# Nanobody substitutions against ATP synthase F1 subunit epsilon

The target is ATP synthase F1 subunit epsilon from an unclassified Spiroplasma.

Target sequence: MSIKLKIITPLEIFFDDDVEIVTVKTTEGYIGILEQHIPIVANLEIAQMFVKQHKKTYKLLISSGILYSTKKEVKILTDYIEYDDKAKDHLLQLAKDRHTKMTNF

Starting nanobody, numbered sequentially along the chain: QVQLVESGGGLVQAGGSLRLSCAASGSISSILAVGWYRQAPGKERELVAAILTGSGRTYYADSVKGRFTISRDNAKNTVYLQMNSLKPEDTAVYYCAAILEEDFDYYWGQGTQVTVSS

Folding the sequences together gives this model.
């Protein structure tokens, strides 16, 4: 059983494929999203995100964003995402930029 | 369904300023983000600045940080790019694009030319 995951940034469509499980950190805590999940809209915090696809779990670093889900689809808009092993330099720059602007949220 | 119209481009001397406008009409309730992009001749289109409509969070390319400011006027459904301290390297066609909830994809304007003379 699978759910469609689409992750978009202003730069690109980062991911658009079927996955088994998506685990994200919302402002209310970590949630796991499977097929038939109750539809939600949630704000995401900067954190690791996990995606299970083809029985493998991938770790990603996502900045803040927003998640929309339905029973069959998860859509995520964020300004930065990358696989964990590639993320450090981009994360440092994003964190510096985010620190400058956090007081305006 | 959504229509984006850019304006405010033109010819300006280096060190000058321009303000670009991206006016949205049509099915605008589903806009999740608006970005400004530019394409110089022979180069790929690059992201310059973006704003997320829900949170108001902004992004800037390193090449424009401190010189350009993106802002949004919700009442007018318009996103602005204030461009200060312009350089010849900023010469390009500038496009706005919106990310829509229903497609989760980009919708592009027609572009406006910015030319910065030395």
């Amino acid at each position: 059983m699978s759910i469609k995951l689409k992750i978009i940034t202003p730069l690109e469509i980062f991911f658009d494929d079927d996955v088994e499980i998506v685990t994200v950190k919302t402002t209310e805590g970590y949630i796991g999203i499977l097929e038939q999940h109750i539809p939600i809209v949630a704000n995401l915090e900067i954190a690791q995100m996990f995606v299970k696809q083809h029985k493998k779990t991938y770790k990603l670093l996502i900045s803040s964003g927003i998640l929309y889900s339905t029973k069959k689809e998860v859509k995520i808009l964020t300004d930065y995402i990358e696989y964990d092993d590639k993320a450090k330099d981009h994360l440092l720059q994003l964190a510096k930029d985010r620190h400058t602007k956090m007081t305006n949220f | 369904q959504v229509q984006l119209v850019e304006s405010g481009g033109g010819l300006v001397q280096a060190g000058g300023s321009l303000r670009l406008s991206c006016a949205a009409s049509g099915s605008i309730s589903s806009i999740l983000a608006v970005g400004w992009y530019r394409q110089a001749p022979g180069k790929e289109r690059e992201l310059v600045a973006a704003i997320l409509t829900g949170s108001g969070r902004t992004y800037y390319a390193d090449s424009v940080k401190g010189r350009f400011t993106i802002s949004r006027d919700n009442a007018k459904n318009t996103v602005y790019l204030q461009m200060n301290s312009l350089k010849p390297e900023d010469t390009a066609v500038y496009y706005c694009a919106a990310i829509l909830e229903e497609d989760f994809d980009y919708y592009w304007g027609q572009g406006t030319q910015v030319t910065v003379s030395s």

All structures here are computed, and each substitution's effect on binding is predicted rather than measured.

## 1. Y106→K

The binder's Y106, in CDR3, lies against target I8, P10 and E12 and hydrogen-bonds to the backbone of T9 and E12. What does Y106→K do?

It is predicted to be strongly deleterious, and the starting design remains the parent. No reliable binding mode emerges. A flexible, charged lysine probably cannot replace the ring's broad packing surface.

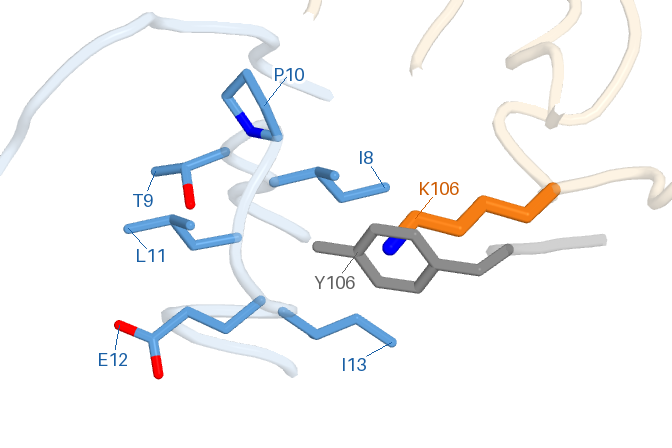
Y106→K, with the old side chain in gray, the new one in orange and target residues I8 through I13 in blue. Throughout, dashed lines are the polar contacts of just the one model drawn; the text counts only contacts that most of the models share.

## 2. D103→E

In CDR3, D103 only grazes target K6. How does D103→E, which adds one methylene, fare?

It comes out ahead in the prediction and becomes the parent. E103 still hardly reaches K6, but binder D105 gains a salt bridge to that lysine, and binder Y106 a hydrogen bond to the backbone of target P10. The benefit may therefore come from a small adjustment of the loop.

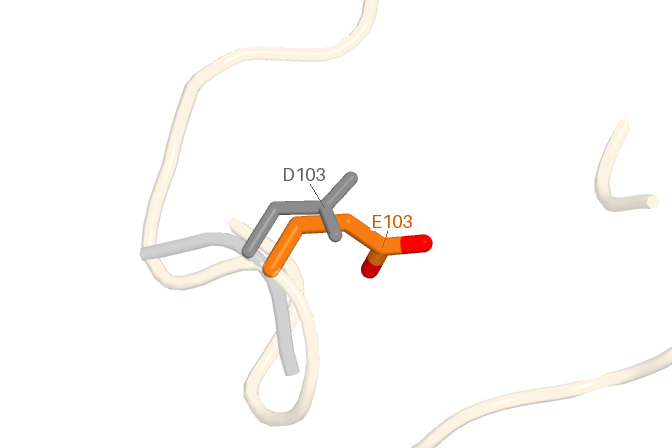
D103→E, with no target residue near enough to be drawn.

## 3. E101→L

The parent's E101, also in CDR3, brushes target Y68 and K75. What follows from E101→L?

A predicted gain follows, and the substitution is carried forward. L101 rests against target Y68, which binder F104 relinquishes, and the backbones of L101 and E102 hydrogen-bond to target K75. Leucine likely suits the aromatic surface better than a carboxylate does.

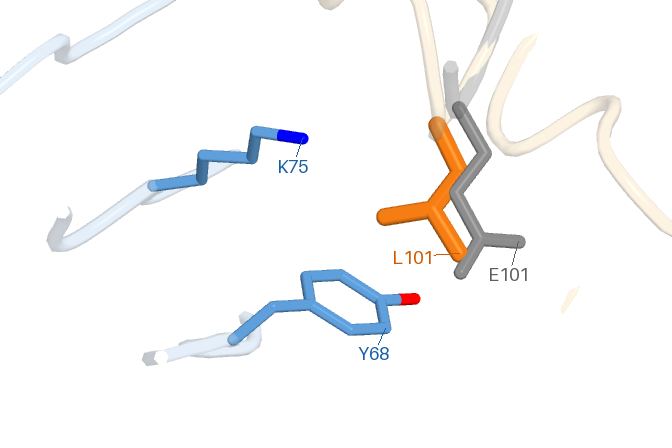
E101→L beside target Y68 and K75.

## 4. L32→F + F104→R + D105→Y

L32 in CDR1 contacts target Y68 and L77. In CDR3, F104 nestles among target K6, I8, K75, I76 and L77, its backbone hydrogen-bonded to K6, while D105 pairs with that lysine's charge. What happens with L32→F + F104→R + D105→Y?

The candidate underperforms severely in silico and cannot be placed with confidence. Arginine in a largely nonpolar site flanked by lysines is a plausible cause, though any of the three could contribute.

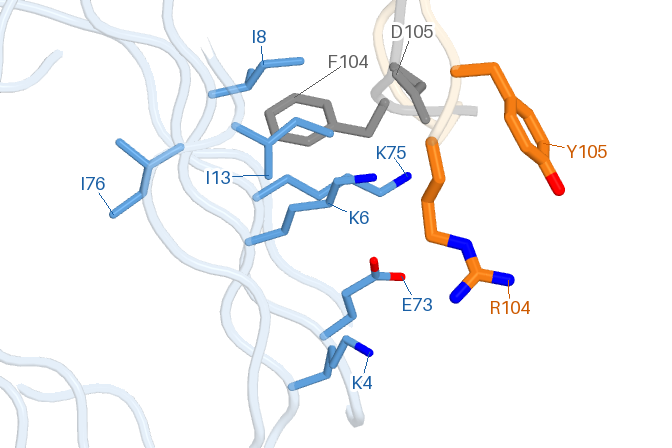
F104→R and D105→Y near target K6, I8, I13, K75 and I76.

## 5. L52→F

L52 in CDR2 leans on target L77. Does the larger side chain of L52→F make a difference?

The change is predicted to be neutral, so the parent keeps leucine. Phenylalanine reaches target P10, T78 and D79 as well as L77. There seems to be room here, but touching more residues need not improve predicted binding.

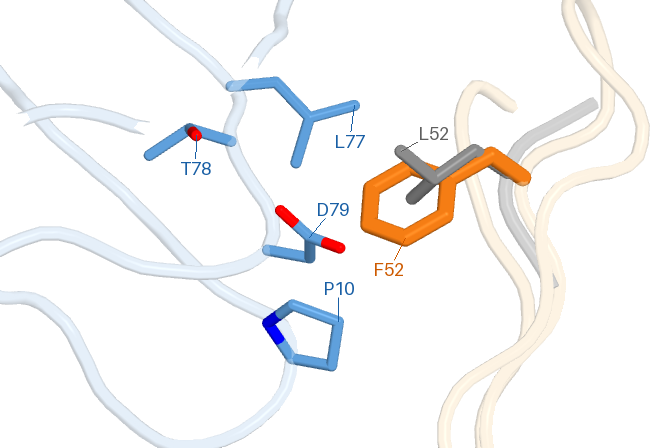
L52→F with target P10, L77, T78 and D79.

## 6. I99→F + D105→E + Y106→L

Within CDR3, I99 touches target I8, D105 bridges to target K6, and Y106 packs and hydrogen-bonds along the target's I8–E12 stretch. How does I99→F + D105→E + Y106→L compare with the parent?

It falls far behind in the prediction, leaving no dependable model of the complex. Crowding at 99, altered salt-bridge geometry or the missing ring at 106 could each be responsible.

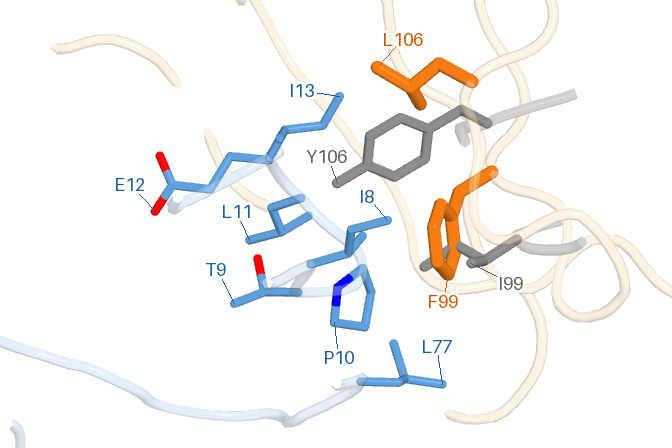
Y106→L and I99→F near target I8 through I13 and L77.

## 7. E102→G

E102 in CDR3 hydrogen-bonds to target K75 through its backbone. What is the effect of E102→G?

The substitution is predicted to destabilize the complex greatly and is dropped. The backbone bond survives, but the binder shifts. This residue's contacts do not explain the result; glycine may leave the loop too flexible.

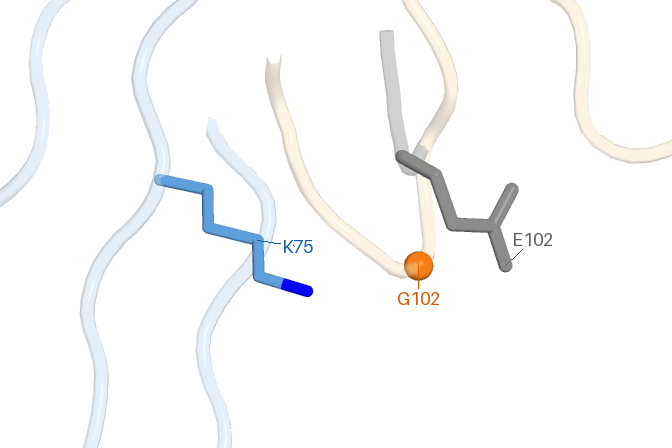
E102→G next to target K75.

## 8. L32→I + L52→P + L101→S

Binder L32, L52 and L101, one from each CDR, together cover target Y68 and L77, and L101's backbone bonds to target K75. Where does L32→I + L52→P + L101→S land?

It brings a large predicted loss, with no convincing docked arrangement. Serine offers less nonpolar surface, proline may distort CDR2, and isoleucine branches differently, but their effects cannot be separated.

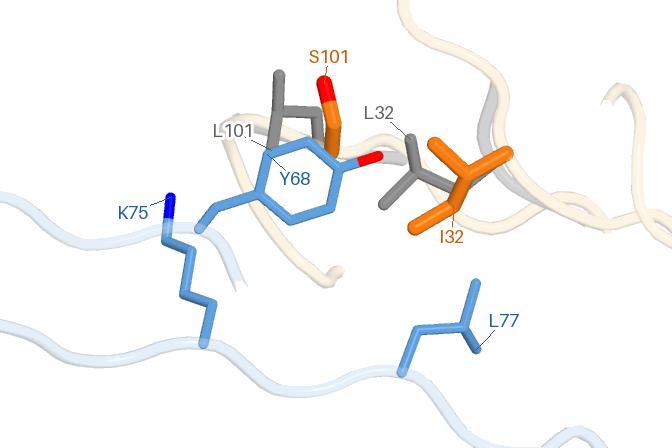
L32→I and L101→S with target Y68, K75 and L77.

## 9. D105→L

D105 in CDR3 forms a salt bridge with target K6. What does D105→L do on its own?

It is predicted to be highly deleterious, and aspartate stays. The binder's placement becomes uncertain. Leucine cannot pair with lysine's charge, which suggests that the salt bridge helps hold CDR3 against the target.

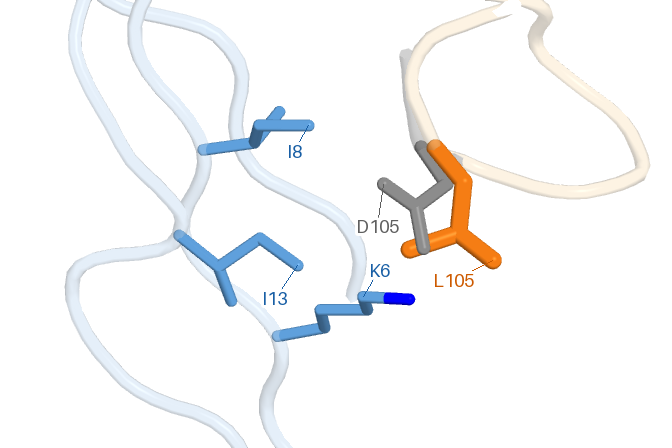
D105→L near target K6, I8 and I13.

## 10. F104→L

F104 in CDR3 spans two target strands, touching K6 and I8 on one and K75 through L77 on the other. What comes of F104→L?

The candidate underperforms the parent by a wide margin in silico. L104 keeps the backbone bond to target K6, and binder E103 adds another, yet contact with target I76 and L77 disappears. Leucine appears too small to fill the site.

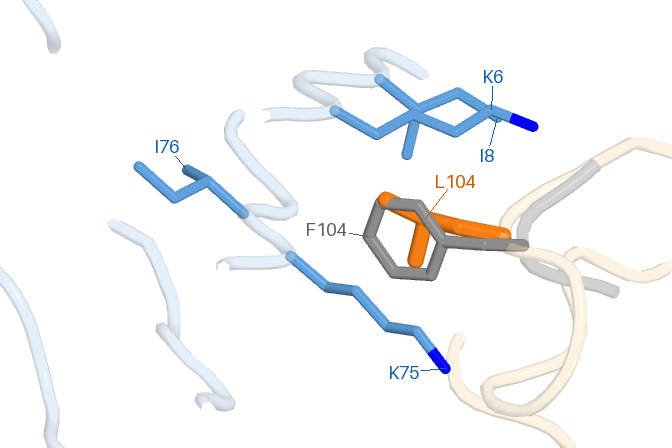
F104→L among target K6, I8, K75 and I76.

## 11. A33→L + I99→V + Y106→F

A33 in CDR1 scarcely reaches target L77. In CDR3, I99 meets target I8, while Y106 lies on target I8, P10 and E12 and hydrogen-bonds to the nearby backbone. How does A33→L + I99→V + Y106→F fare?

It outperforms the parent in silico and replaces it. In a shifted pose, L33 covers target P10, V99 retains target I8, and F106 contacts target I8, E12 and I13 without tyrosine's hydrogen bonds. Binder A50 loses its packing with P10, while binder Y59 settles against target P10 and D79, hydrogen-bonding to the latter. Better overall packing is a likely reason, though no substitution can be credited alone.

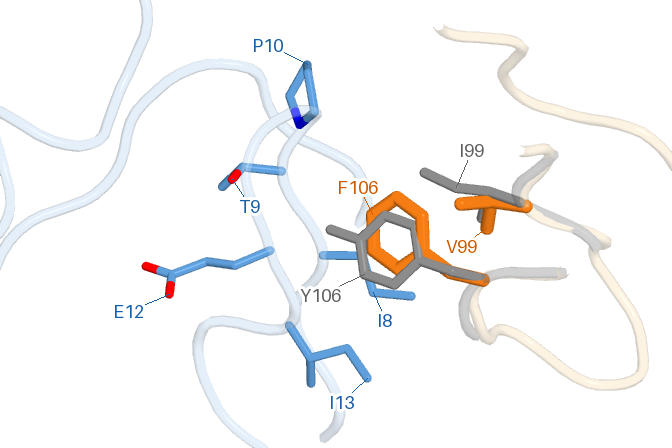
Y106→F and I99→V with target I8, T9, P10, E12 and I13.

## 12. F104→Y

The ring of CDR3's F104 still sits among target K6, I8 and K75 through L77. What happens when F104→Y adds a hydroxyl?

The predicted loss is large, and phenylalanine is retained. No trustworthy pose is found. The site may have neither space nor a hydrogen-bond partner for the hydroxyl.

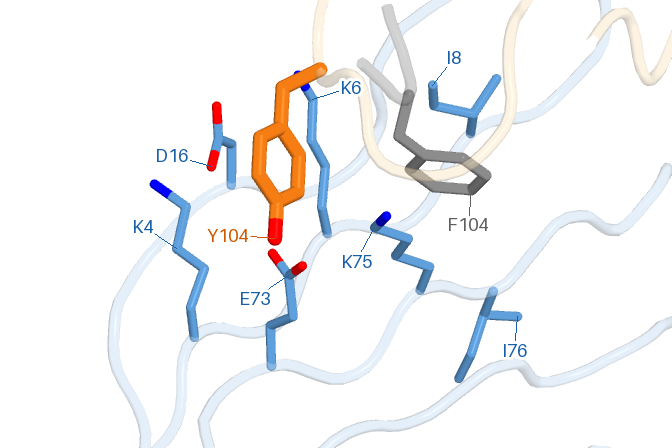
F104→Y near target residues including K6, I8, K75 and I76.

## 13. L33→R + Y59→M + D105→W

L33 in CDR1 and Y59 in CDR2 share target P10, Y59 also bonds to target D79, and D105 in CDR3 pairs with target K6. What results from L33→R + Y59→M + D105→W?

The trio is predicted to destabilize the complex markedly. The binder moves: R33 reaches target L77 and forms a salt bridge with D79, M59 skims target S64, and W105 lies on target I8, E12 and I13. These contacts apparently cannot offset the losses, which include the K6 salt bridge, framework Y37's bond to target P10 and framework L47's contact with target L11.

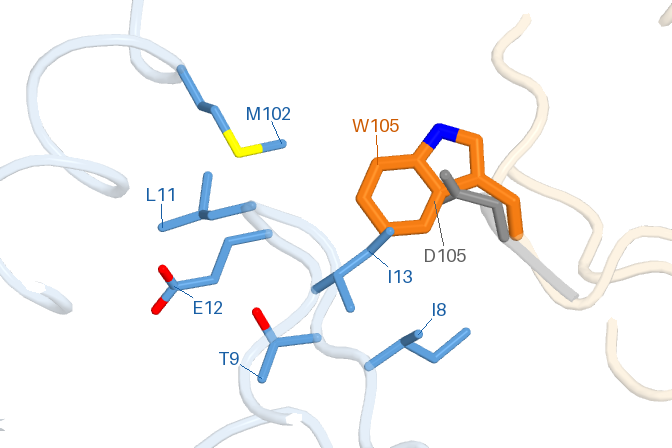
D105→W near target residues including I8, E12 and I13.

## 14. R57→K

R57 in CDR2 makes a salt bridge with target D79. Does R57→K alter the picture?

The two designs come out about level in the prediction, and arginine stays. Lysine forms the same bridge, so either positive side chain seems to serve.

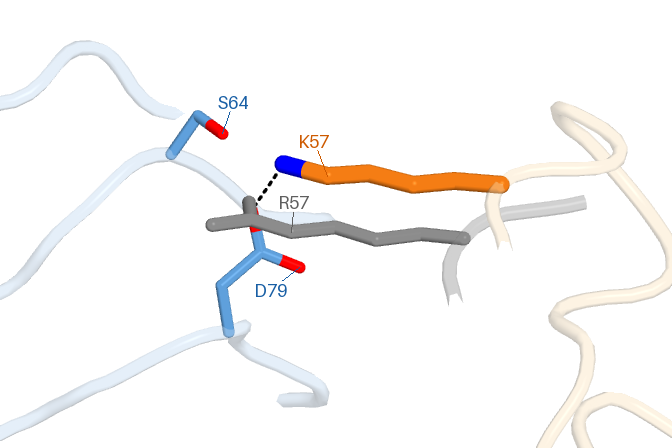
R57→K beside target S64 and D79.

## 15. L32→I + L101→G + E103→D

CDR1's L32 touches target Y68 and L77. In CDR3, L101 also rests on Y68, and E103 grazes target K6. What does L32→I + L101→G + E103→D yield?

It yields a steep predicted loss. The pose shifts, I32 only brushes target L77, and G101 keeps just its backbone bond to target K75. Binder F104 picks up target Y68 but loses its backbone bond to K6, while binder D103 gains one. Losing both leucines' packing probably matters, as may reversing candidate 2.

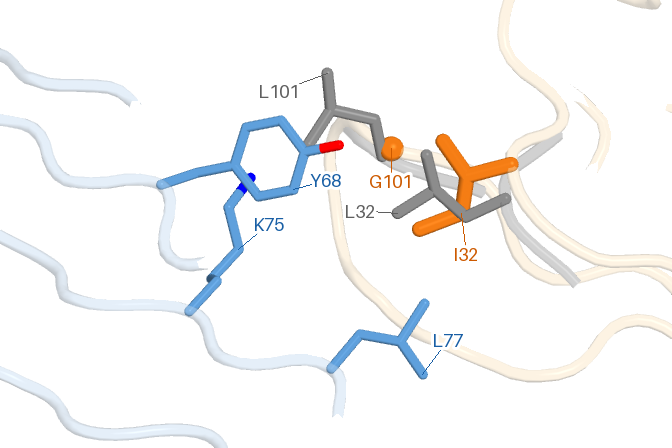
L101→G and L32→I with target Y68, K75 and L77.

## 16. L33→M

L33 in CDR1 sits against target P10. How does L33→M compare?

It is predicted to be neutral and is not adopted. Methionine keeps P10 and extends to target L77, suggesting that this position accepts either of these similarly sized nonpolar side chains.

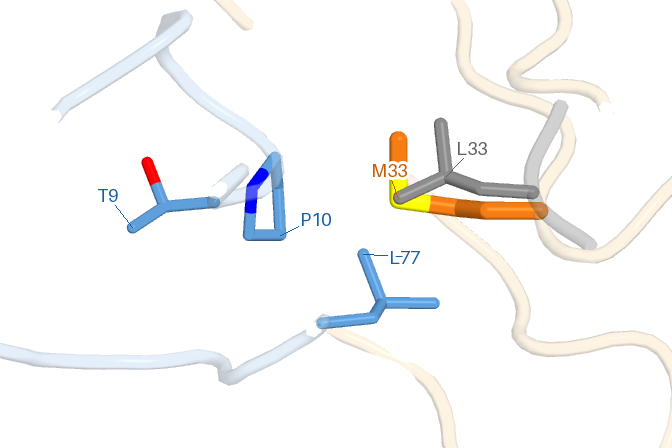
L33→M near target T9, P10 and L77.

## 17. A50→V + D105→E + F106→I

A50 in CDR2 lies at the fringe of target P10. In CDR3, D105 pairs with target K6, and F106 covers target I8, E12 and I13. What is the effect of A50→V + D105→E + F106→I?

The candidate comes out far behind in the prediction, with no well-defined binding mode. Like candidate 6, it lengthens the acid at 105 and removes the ring at 106, so either may be at fault, as may the bulkier valine.

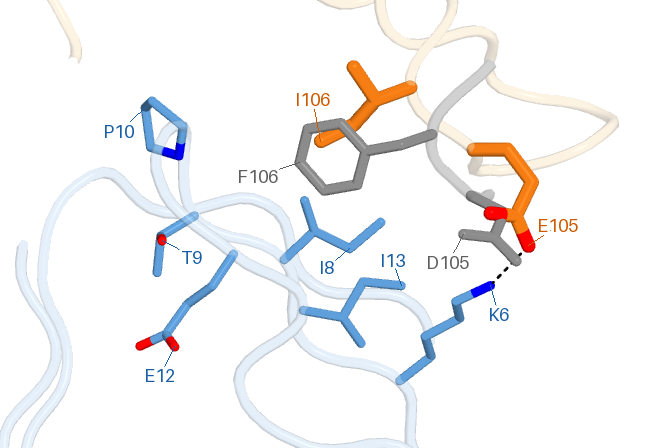
F106→I and D105→E with target K6, I8, P10, E12 and I13.

## 18. L32→F + L33→V + E102→Q

In CDR1, L32 contacts target Y68 and L77, and L33 meets target P10. CDR3's E102 bonds through its backbone to target K75. What happens with L32→F + L33→V + E102→Q?

The set is predicted to be strongly deleterious, and the parent stands. The complex cannot be modelled confidently, so contacts offer no explanation. Phenylalanine might crowd its site, or valine might fall short of P10.

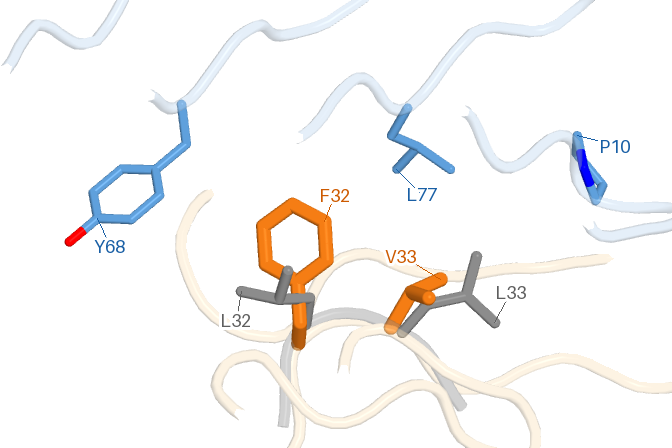
L32→F and L33→V near target P10, Y68 and L77.

## What does this target want from a binder?

The best design is candidate 11, which carries A33→L + I99→V + E101→L + D103→E + Y106→F and far outperforms the starting nanobody in silico.

Final sequence: QVQLVESGGGLVQAGGSLRLSCAASGSISSILLVGWYRQAPGKERELVAAILTGSGRTYYADSVKGRFTISRDNAKNTVYLQMNSLKPEDTAVYYCAAVLLEEFDFYWGQGTQVTVSS

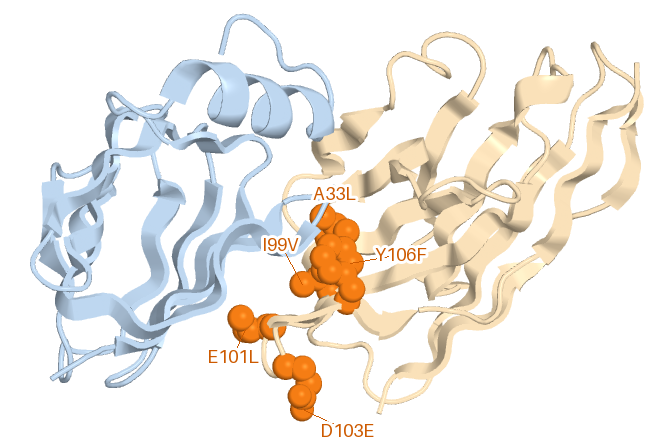
The final complex, with the target in pale blue, the binder in pale orange and side chains that differ from the start as orange spheres.

The predictions favor closely fitted nonpolar side chains over the target strands bearing I8, Y68 and L77 and the loop at P10. The clearest preference is phenylalanine at binder position 104. Leucine is favored over glutamate at 101, and an aromatic ring appears to suit 106, where the final design needs no hydroxyl. Binder L32, L33, L47, L52 and V99 complete the packing, with latitude for methionine at 33 and phenylalanine at 52.

Around this patch, the models favor aspartate at 105 facing target K6, arginine or lysine at 57 facing target D79, and glutamate over aspartate at 103. Hydrogen bonds link binder Y37 to target P10, binder Y59 to target D79, and the CDR3 backbone to target K6 and K75.

The predictions argue against leucine or tyrosine at 104, leucine at 105, lysine at 106 and glycine at 102. Every candidate replacing binder L32 also falls far behind, although that position is never changed alone.